Side-chain replacements in a nanobody against isoleucyl-tRNA synthetase

The target is isoleucyl-tRNA synthetase, possibly a single domain of it: MSVVYVLERYAEDHNSIVAIFKYAPDVEDILNVTHLTDIDKIKDLIRNDNAHIGDSLWSLTEWTLW

The starting nanobody, numbered sequentially rather than by an antibody scheme: EVQLVESGGGVVQPGGSLRLSCAASGFTISDYPMYWYRQAAGIERELIAAILIGGIEAYVDSVKGRFTISRDNSENTMYLQMNSLRAEDTGLYYCARRGQEVLDGLLVRRSPKSWGQGTLVTVSS

Co-folded model of the target and the binder:
Amino acid sequence: MSVVYVLERYAEDHNSIVAIFKYAPDVEDILNVTHLTDIDKIKDLIRNDNAHIGDSLWSLTEWTLW
Amino acid sequence: EVQLVESGGGVVQPGGSLRLSCAASGFTISDYPMYWYRQAAGIERELIAAILIGGIEAYVDSVKGRFTISRDNSENTMYLQMNSLRAEDTGLYYCARRGQEVLDGLLVRRSPKSWGQGTLVTVSS
């Protein structure tokens, strides 16, 4: 049994998995896979598991793998 | 062996300016995302600025418009230009390097982070 963290982007016309982490991602991890430029919004995403950044809803969810 | 050495800290009045340097050795600075953190007394280190491999810059709101991160690849050195300094900017400033690896297009694996020893900035009237 293991845990992964899945970063998703929800845009009006499509949704996508952007990255998968084997550890709880920090701001640096998210910066490097998204190139988002607002560190405070990324902190909000990590704290609340979701955030609107730009024109998209971003989601960070924990998944258990068997 | 990877080394990062910060310099340029000092005592300045509110409204003043400082330029911090982060001299890197043991790696090429343009090959890695690079970061500035600061630590005020009694508070954990906070990320305040980043410069990514492609030159994209990111900031926290409290420094945006006042601080500029940059690098000079010929000197293998990163900089933090700090303008319009405030008392709340007082703290120990660290540079950091970390890379990461994306496997199979999605799975992220970190490189170990390297830190400098820090340079002290004091903003007081």
């Amino acid at each position: 049994m293991s845990v992964v963290y899945v970063l998703e982007r929800y845009a009006e016309d499509h949704n996508s998995i952007v990255a998968i982490f084997k550890y709880a991602p920090d701001v640096e991890d998210i910066l490097n896979v998204t190139h988002l430029t607002d560190i405070d919004k990324i902190k909000d995403l990590i704290r609340n598991d979701n955030a609107h950044i730009g024109d998209s809803l971003w989601s960070l969810t924990e998944w258990t793998l068997w | 062996e990877v080394q990062l050495v910060e310099s340029g800290g000092g005592v300045v009045q509110p409204g003043g300016s400082l330029r911090l340097s982060c001299a890197a050795s043991g790696f090429t600075i343009s090959d890695y995302p690079m970061y500035w953190y600061r630590q005020a007394a009694g508070i954990e280190r906070e990320l305040i600025a980043a410069i990514l491999i492609g030159g994209i810059e990111a900031y926290v709101d409290s420094v945006k418009g006042r601080f500029t991160i940059s690098r000079d690849n010929s000197e293998n050195t990163m900089y933090l230009q700090m303008n319009s300094l405030r008392a709340e900017d007082t703290g120990l400033y660290y540079c950091a390097r970390r890379g990461q690896e994306v496997l199979d297009g999605l799975l992220v694996r970190r490189s170990p982070k390297s830190w400098g020893q820090g340079t002290l900035v004091t903003v007081s009237s």

All structures and binding effects described here are computed predictions, and none is a laboratory measurement.

The predicted verdict on Y35K+E57R in the binder is much weaker binding than the starting design, which serves as the first baseline. Binder Y35, in CDR1, rests against target E28 and hydrogen bonds to target N32, while binder E57, in CDR2, only grazes target T37. The mutant cannot be placed reliably on the target, so its contacts are unknown. Losing the tyrosine is the likelier cause, although the two replacements are not separated. Neither is kept.

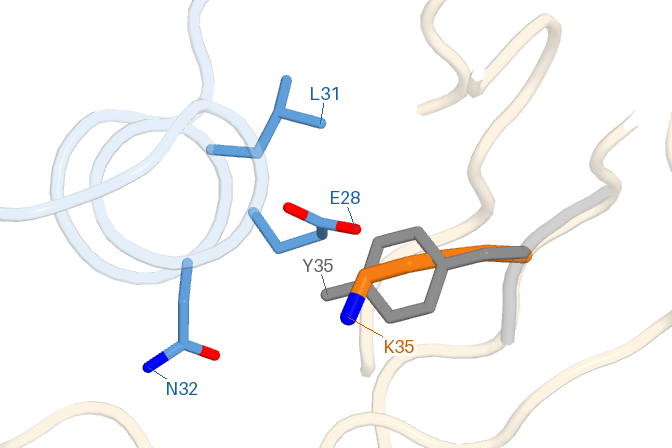
Binder Y35K beside target E28, L31 and N32, with the old side chain in gray, the new one in orange and target residues in blue. In every panel, a dashed line is a polar contact in that particular model; the discussion ignores those that don't recur across predictions.

Adding P33S+Q100F to the binder should leave predicted binding about the same. In CDR1, serine trades the proline's packing against target N32 for a hydrogen bond to it. In CDR3, phenylalanine gives up the glutamine's hydrogen bond to target D29 but lies against target E28, D29 and N32. Binder K64 also gains a salt bridge to target D38. The gains and losses may simply cancel, and the baseline stays as it is.

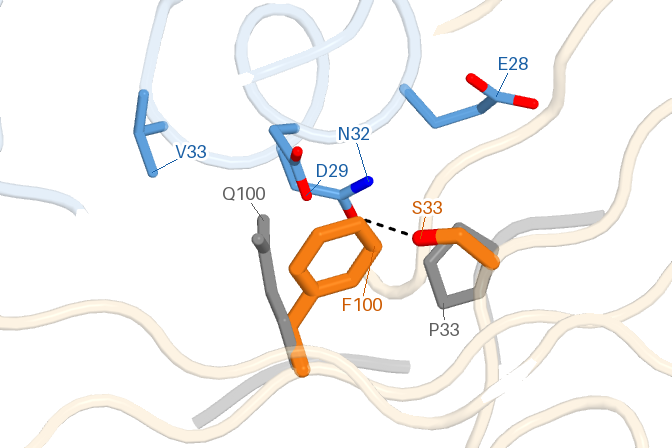
Binder P33S+Q100F with target E28, D29, N32 and V33.

With K113Y in place, the binder is expected to hold the target better. This CDR3 position exchanges a salt bridge with target E28 for a hydrogen bond to the same residue. Along the loop, binder L107 gains packing against target F21, and binder V108 loses a backbone hydrogen bond to target Y23. An exposed salt bridge often contributes little, because both charges are well solvated when apart, so a less flexible tyrosine may serve the carboxylate at lower cost. This mutant becomes the baseline.

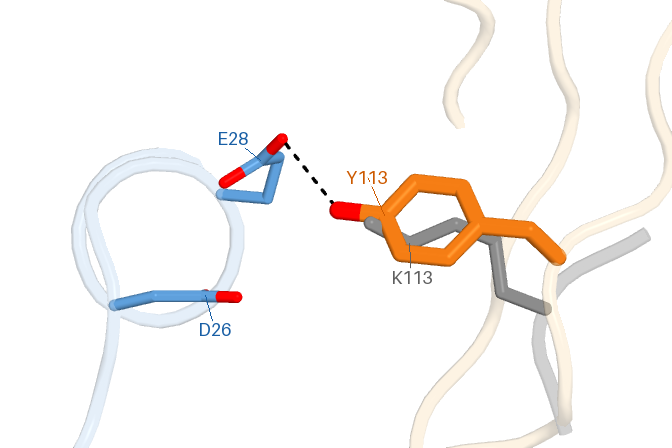
Binder K113Y with target D26 and E28.

For L107I in the binder, the computed verdict is improved binding. In the current baseline, this CDR3 residue pairs its backbone with target I20 and K22, at the end of a strand, and its side chain meets target F21, Y23 and V33. Isoleucine keeps all of these except V33, and binder Y35 loses its hydrogen bond to target N32. The contacts therefore do not explain the gain. One possibility is that a beta-branched residue, which favors an extended backbone, steadies the pairing. L107I joins K113Y in the baseline.

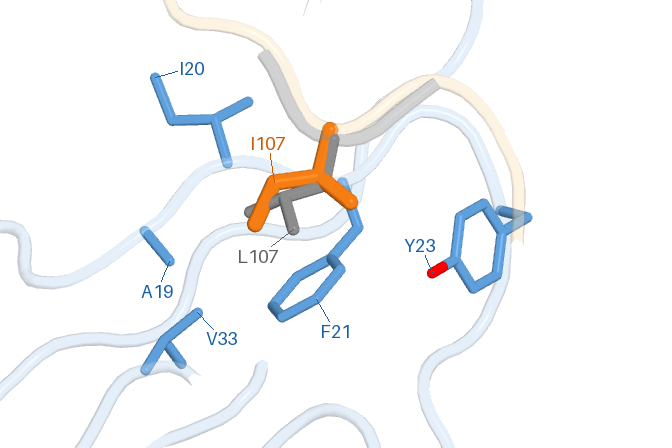
Binder L107I with target I20, F21, Y23 and V33.

Adding A50M+A58L to the binder is predicted to make binding far weaker. Both alanines are in CDR2, where A50 lies just within reach of target L31 and A58 sits against target T37 and I39. With both enlarged, no dependable complex emerges. There may be too little room here for larger side chains, even hydrophobic ones, and the pair is dropped.

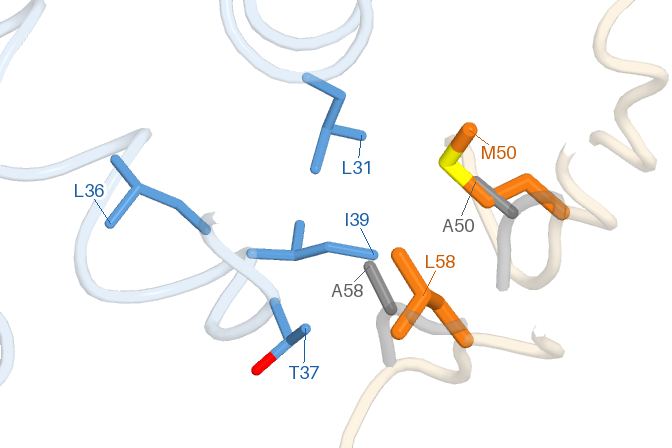
Binder A50M+A58L with target L31, L36, T37 and I39.

With A58L alone, the binder is expected to bind far worse. The alanine's fit against target T37 and I39 again gives way to an uncertain placement of the whole binder. This replacement is thus damaging by itself, probably because leucine crowds a space suited to a methyl group. The effect of A50M alone remains unknown, and the baseline keeps both alanines.

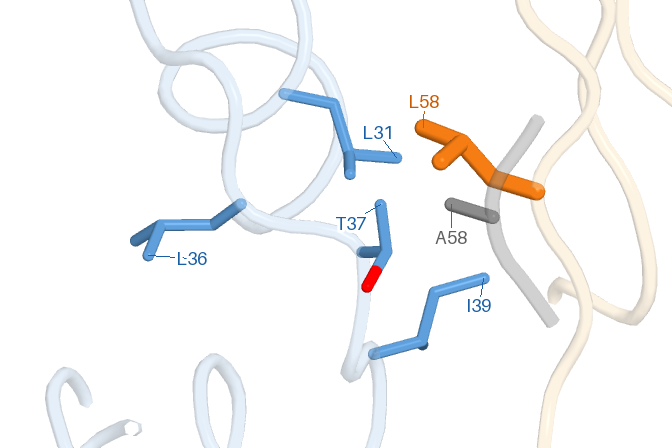
Binder A58L with target L31, L36, T37 and I39.

The verdict on Q100T+R110I in the binder is a large loss of predicted binding. In CDR3, Q100 hydrogen bonds to the side chain and backbone of target D29 and touches target N32. Binder R110 lies against target Y23, hydrogen bonds to the backbone of target A24 and forms salt bridges with target D26 and D29. The shorter threonine hardly reaches its partners, and isoleucine holds no lasting contact. Binder R109 picks up a salt bridge to target D26, apparently too little to replace this polar network. Neither replacement is kept.

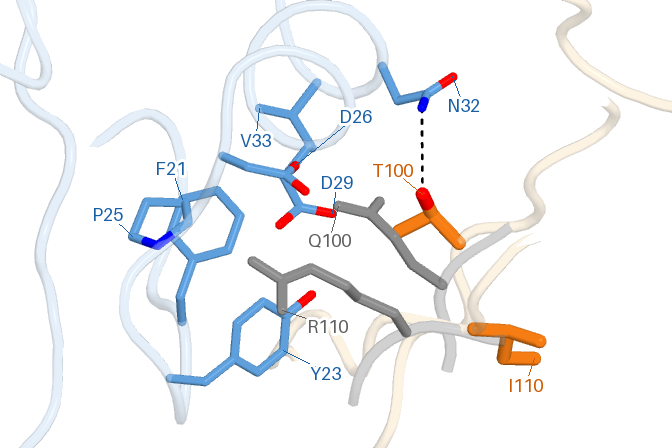
Binder Q100T+R110I with target Y23, D26, D29 and N32.

Putting Y35H into the binder should make modelled binding much weaker. Histidine rests against target E28 as tyrosine does, and binder R98 even gains a salt bridge to that glutamate, so the contacts offer no clear explanation. The smaller, more polar ring may fill the space less well. Tyrosine stays.

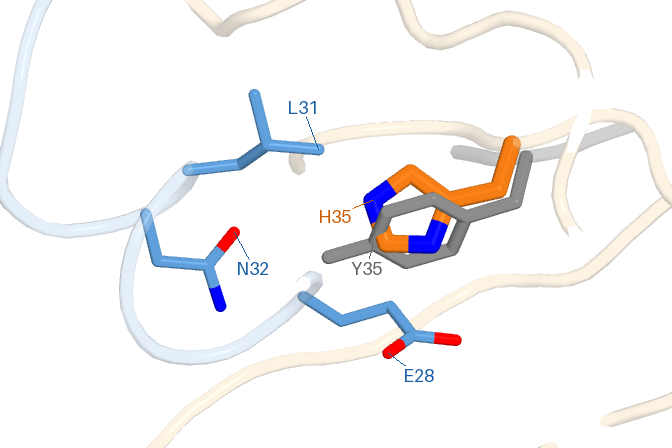
Binder Y35H with target E28, L31 and N32.

Carrying Y59R+R98P, the binder is predicted to bind far worse. In the baseline, Y59 in CDR2 makes backbone hydrogen bonds with target T37 and I39, and R98 in CDR3 forms salt bridges with target D26 and D29. The mutant has no trustworthy bound structure. Proline removes the charge at 98 and could distort the base of CDR3, but its share of the loss cannot be separated from that of Y59R. The baseline is unchanged.

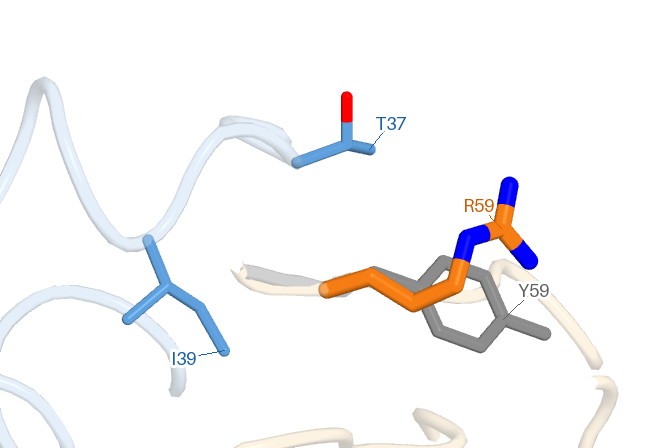
Binder Y59R with target T37 and I39.

For I56G+Q100P in the binder, predicted binding is greatly worsened. Glycine removes the CDR2 contact with target H35, and proline loses the glutamine's hold on target D29 and N32. The CDR3 backbone pairing also slips, with binder L106 and V108 bonding to target I20 in place of binder I107, which also leaves target F21. This suggests a disturbance of the loop beyond the replaced side chains, and the pair is set aside.

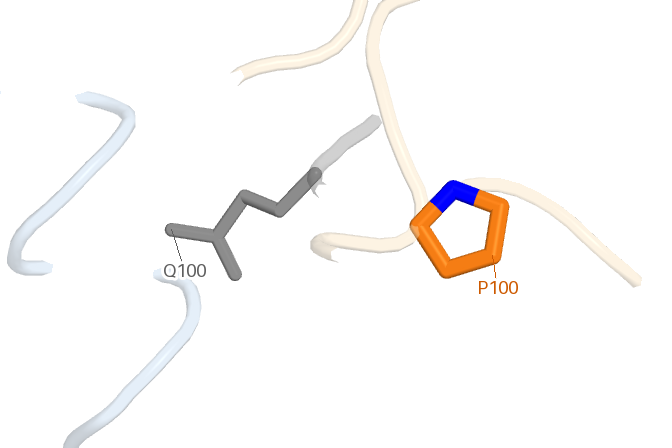
Binder Q100P, with the old binder laid onto the new pose and no target residue close enough to draw.

Adding Q100V+V108L to the binder is expected to weaken binding sharply. Leucine at 108, in CDR3, touches target K22 just as valine does. Valine at 100 only skims target Y23 and D29, and its side chain cannot make the glutamine's hydrogen bonds. The contacts point to position 100, though a cost from V108L is not excluded. Neither is carried forward.

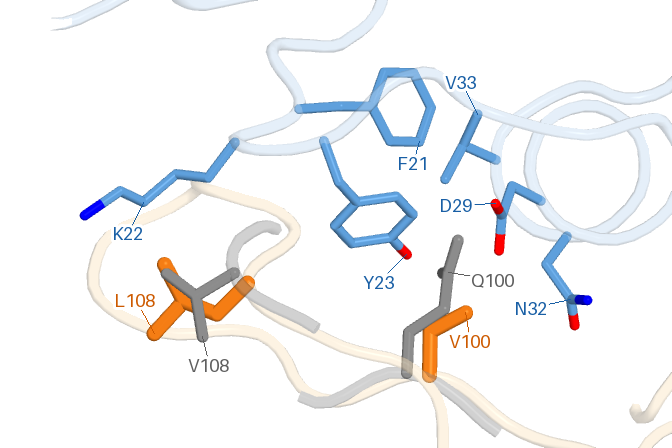
Binder Q100V+V108L with target K22, Y23, D29 and N32.

With Q100R in place, the modelled binder holds the target far less well. A positive charge near target D29 might seem attractive, yet arginine finds no stable partner, and the glutamine's contacts with target D29 and N32 disappear. Binder R98 and R110 already engage that aspartate, so another long cation may be crowded or repelled. Glutamine stays.

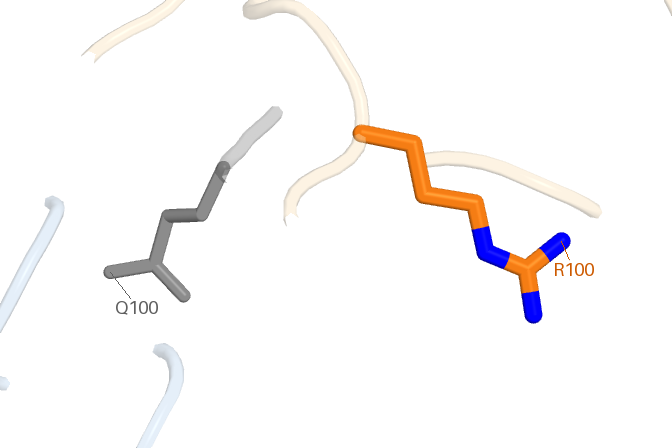
Binder Q100R, with the old binder superimposed on the new pose and no target residue near enough to show.

The computed verdict on R110F in the binder is much weaker binding. Phenylalanine loses the salt bridges to target D26 and D29 and the hydrogen bond to target A24, and it does not even keep the packing against target Y23. Binder R109 takes over the bond to the A24 backbone without rescuing the result. This single replacement suggests that the site needs arginine's charge and hydrogen-bond donors more than its bulk, and R110 remains.

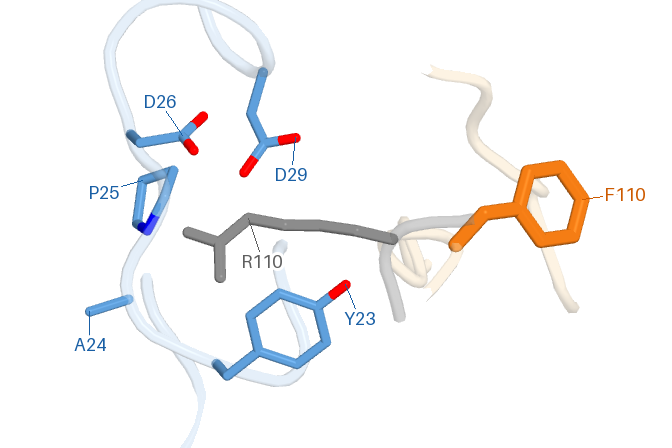
Binder R110F with target Y23, A24, D26 and D29.

Adding I56G+R98G to the binder should make predicted binding weaker. Neither glycine keeps a lasting contact, so the packing of position 56 against target H35 and the salt bridges from position 98 to target D26 and D29 are gone. Binder Y113 also loses its hydrogen bond to target E28. Lost contacts and looser loops could both contribute, and the baseline stands.

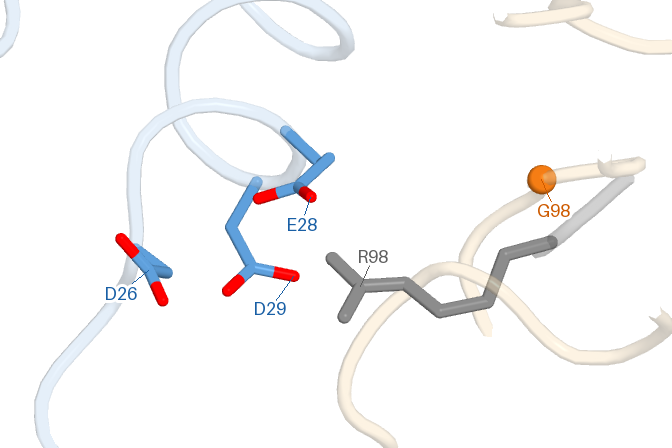
Binder R98G with target D26, E28 and D29.

With V108I+R110K in place, the binder is expected to bind less well. Isoleucine preserves the contact with target K22. Lysine still lies against target Y23 and pairs with target D26, but it misses target D29 and the backbone of target A24. Its single amino group seemingly cannot span as many partners as arginine's broad guanidinium. The loss is milder than in the mutants with an uncharged residue at 110, which fits a partial role for charge, although V108I is not tested alone. The pair is not kept.

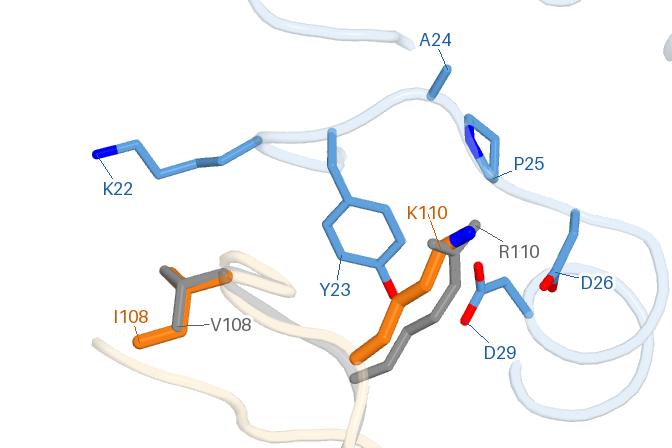
Binder V108I+R110K with target K22, Y23, A24, D26 and D29.

For L52I+I56N in the binder, the predicted verdict is improved binding. Both positions are in CDR2. Isoleucine at 52 keeps the leucine's contact with target L31, while asparagine at 56 stays against target H35 and adds a hydrogen bond to the backbone of target L36. Binder A58 now reaches target L31 as well. An amide that satisfies a backbone group in the target loop is a plausible benefit, as is closer packing around the neighboring helix, so neither replacement takes sole credit. Both enter the baseline.

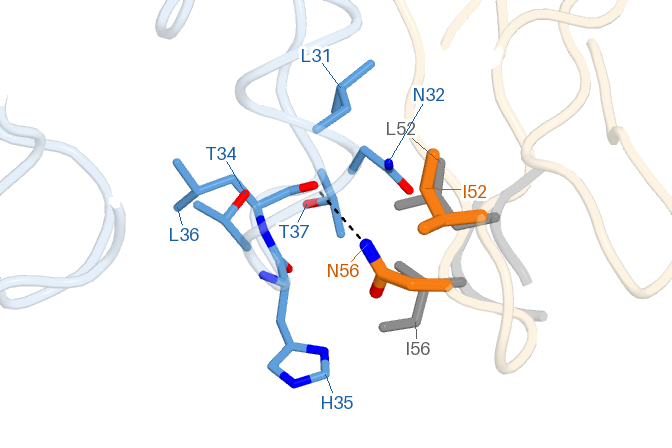
Binder L52I+I56N with target L31, H35, L36 and T37.

Adding Y35F+Y59G to the binder is predicted to weaken binding greatly. Phenylalanine still meets target E28, and glycine retains the backbone bonds to target T37 and I39. The losses appear elsewhere, as binder N56 stops packing against target H35 and binder Q100 loses its hydrogen bonds to target D29. A more flexible CDR2 or the missing hydroxyl at 35 could shift the fit, but the local contacts do not say which. Both tyrosines stay.

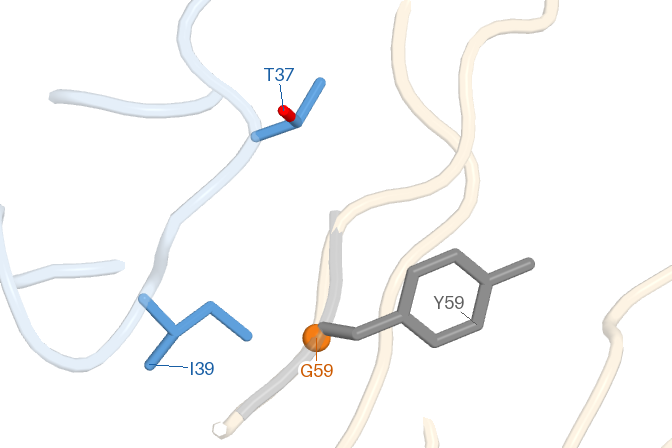
Binder Y59G with target T37 and I39.

With A58I+Q100R in place, the binder is expected to bind far worse. In the baseline, binder A58 nestles among target L31, T37 and I39, and binder Q100 hydrogen bonds to target D29 and N32. The mutant settles into no convincing arrangement on the target. This agrees with the separate results for A58L and Q100R, and the pair is dropped.

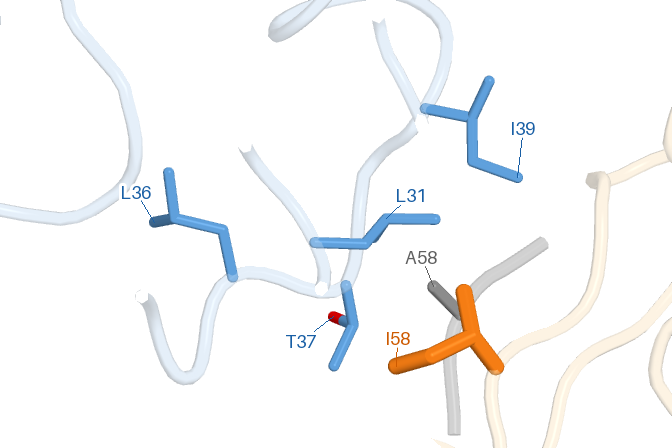
Binder A58I with target L31, L36, T37 and I39.

The best design of the series carries L52I+I56N+L107I+K113Y, has a confidently modelled interface and is predicted to bind far better than the start: EVQLVESGGGVVQPGGSLRLSCAASGFTISDYPMYWYRQAAGIERELIAAIIIGGNEAYVDSVKGRFTISRDNSENTMYLQMNSLRAEDTGLYYCARRGQEVLDGLIVRRSPYSWGQGTLVTVSS

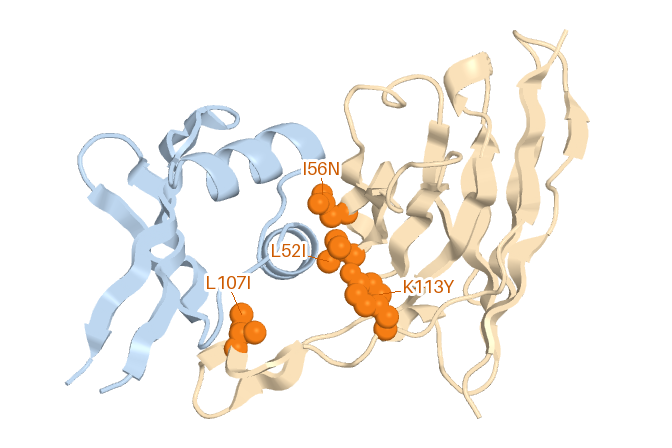
The whole final complex, with the target in pale blue, the binder in pale orange and the side chains that differ from the start as orange spheres.

The predictions favor a binder that meets the target's acidic patch with precisely placed partners. Target D26 and D29 pair with binder R98 and R110. The evidence is firmest for R110, since R98 is replaced only in double mutants. Target E28 is served by binder tyrosines, with Y35 packing against it and Y113 and the untested framework Y37 donating hydrogen bonds. Binder position 100 appears to need a side chain that stays in contact with target D29 and N32. Glutamine does so, and phenylalanine is tolerated alongside P33S in the starting design.

On either side of that patch, the models favor backbone pairing supported by close packing. Binder position 107 pairs with target I20 and K22 and does better as isoleucine than as leucine. Binder Y59 pairs with target T37 and I39, next to a small alanine at 58. Binder I52 and N56 are favored as a pair, offering a hydrophobic contact to target L31 and an amide to the backbone of target L36.

The predictions argue against enlarging binder A58, replacing Y35 or R110, and adding positive charge merely because the target is acidic. Every mutant that brings glycine or proline into these contact loops also fares worse, though always with two replacements at once. A single added contact is a poor guide as well, since the hydrogen bond from binder Y35 to target N32 returns in several mutants predicted to bind worse and is absent from the best design.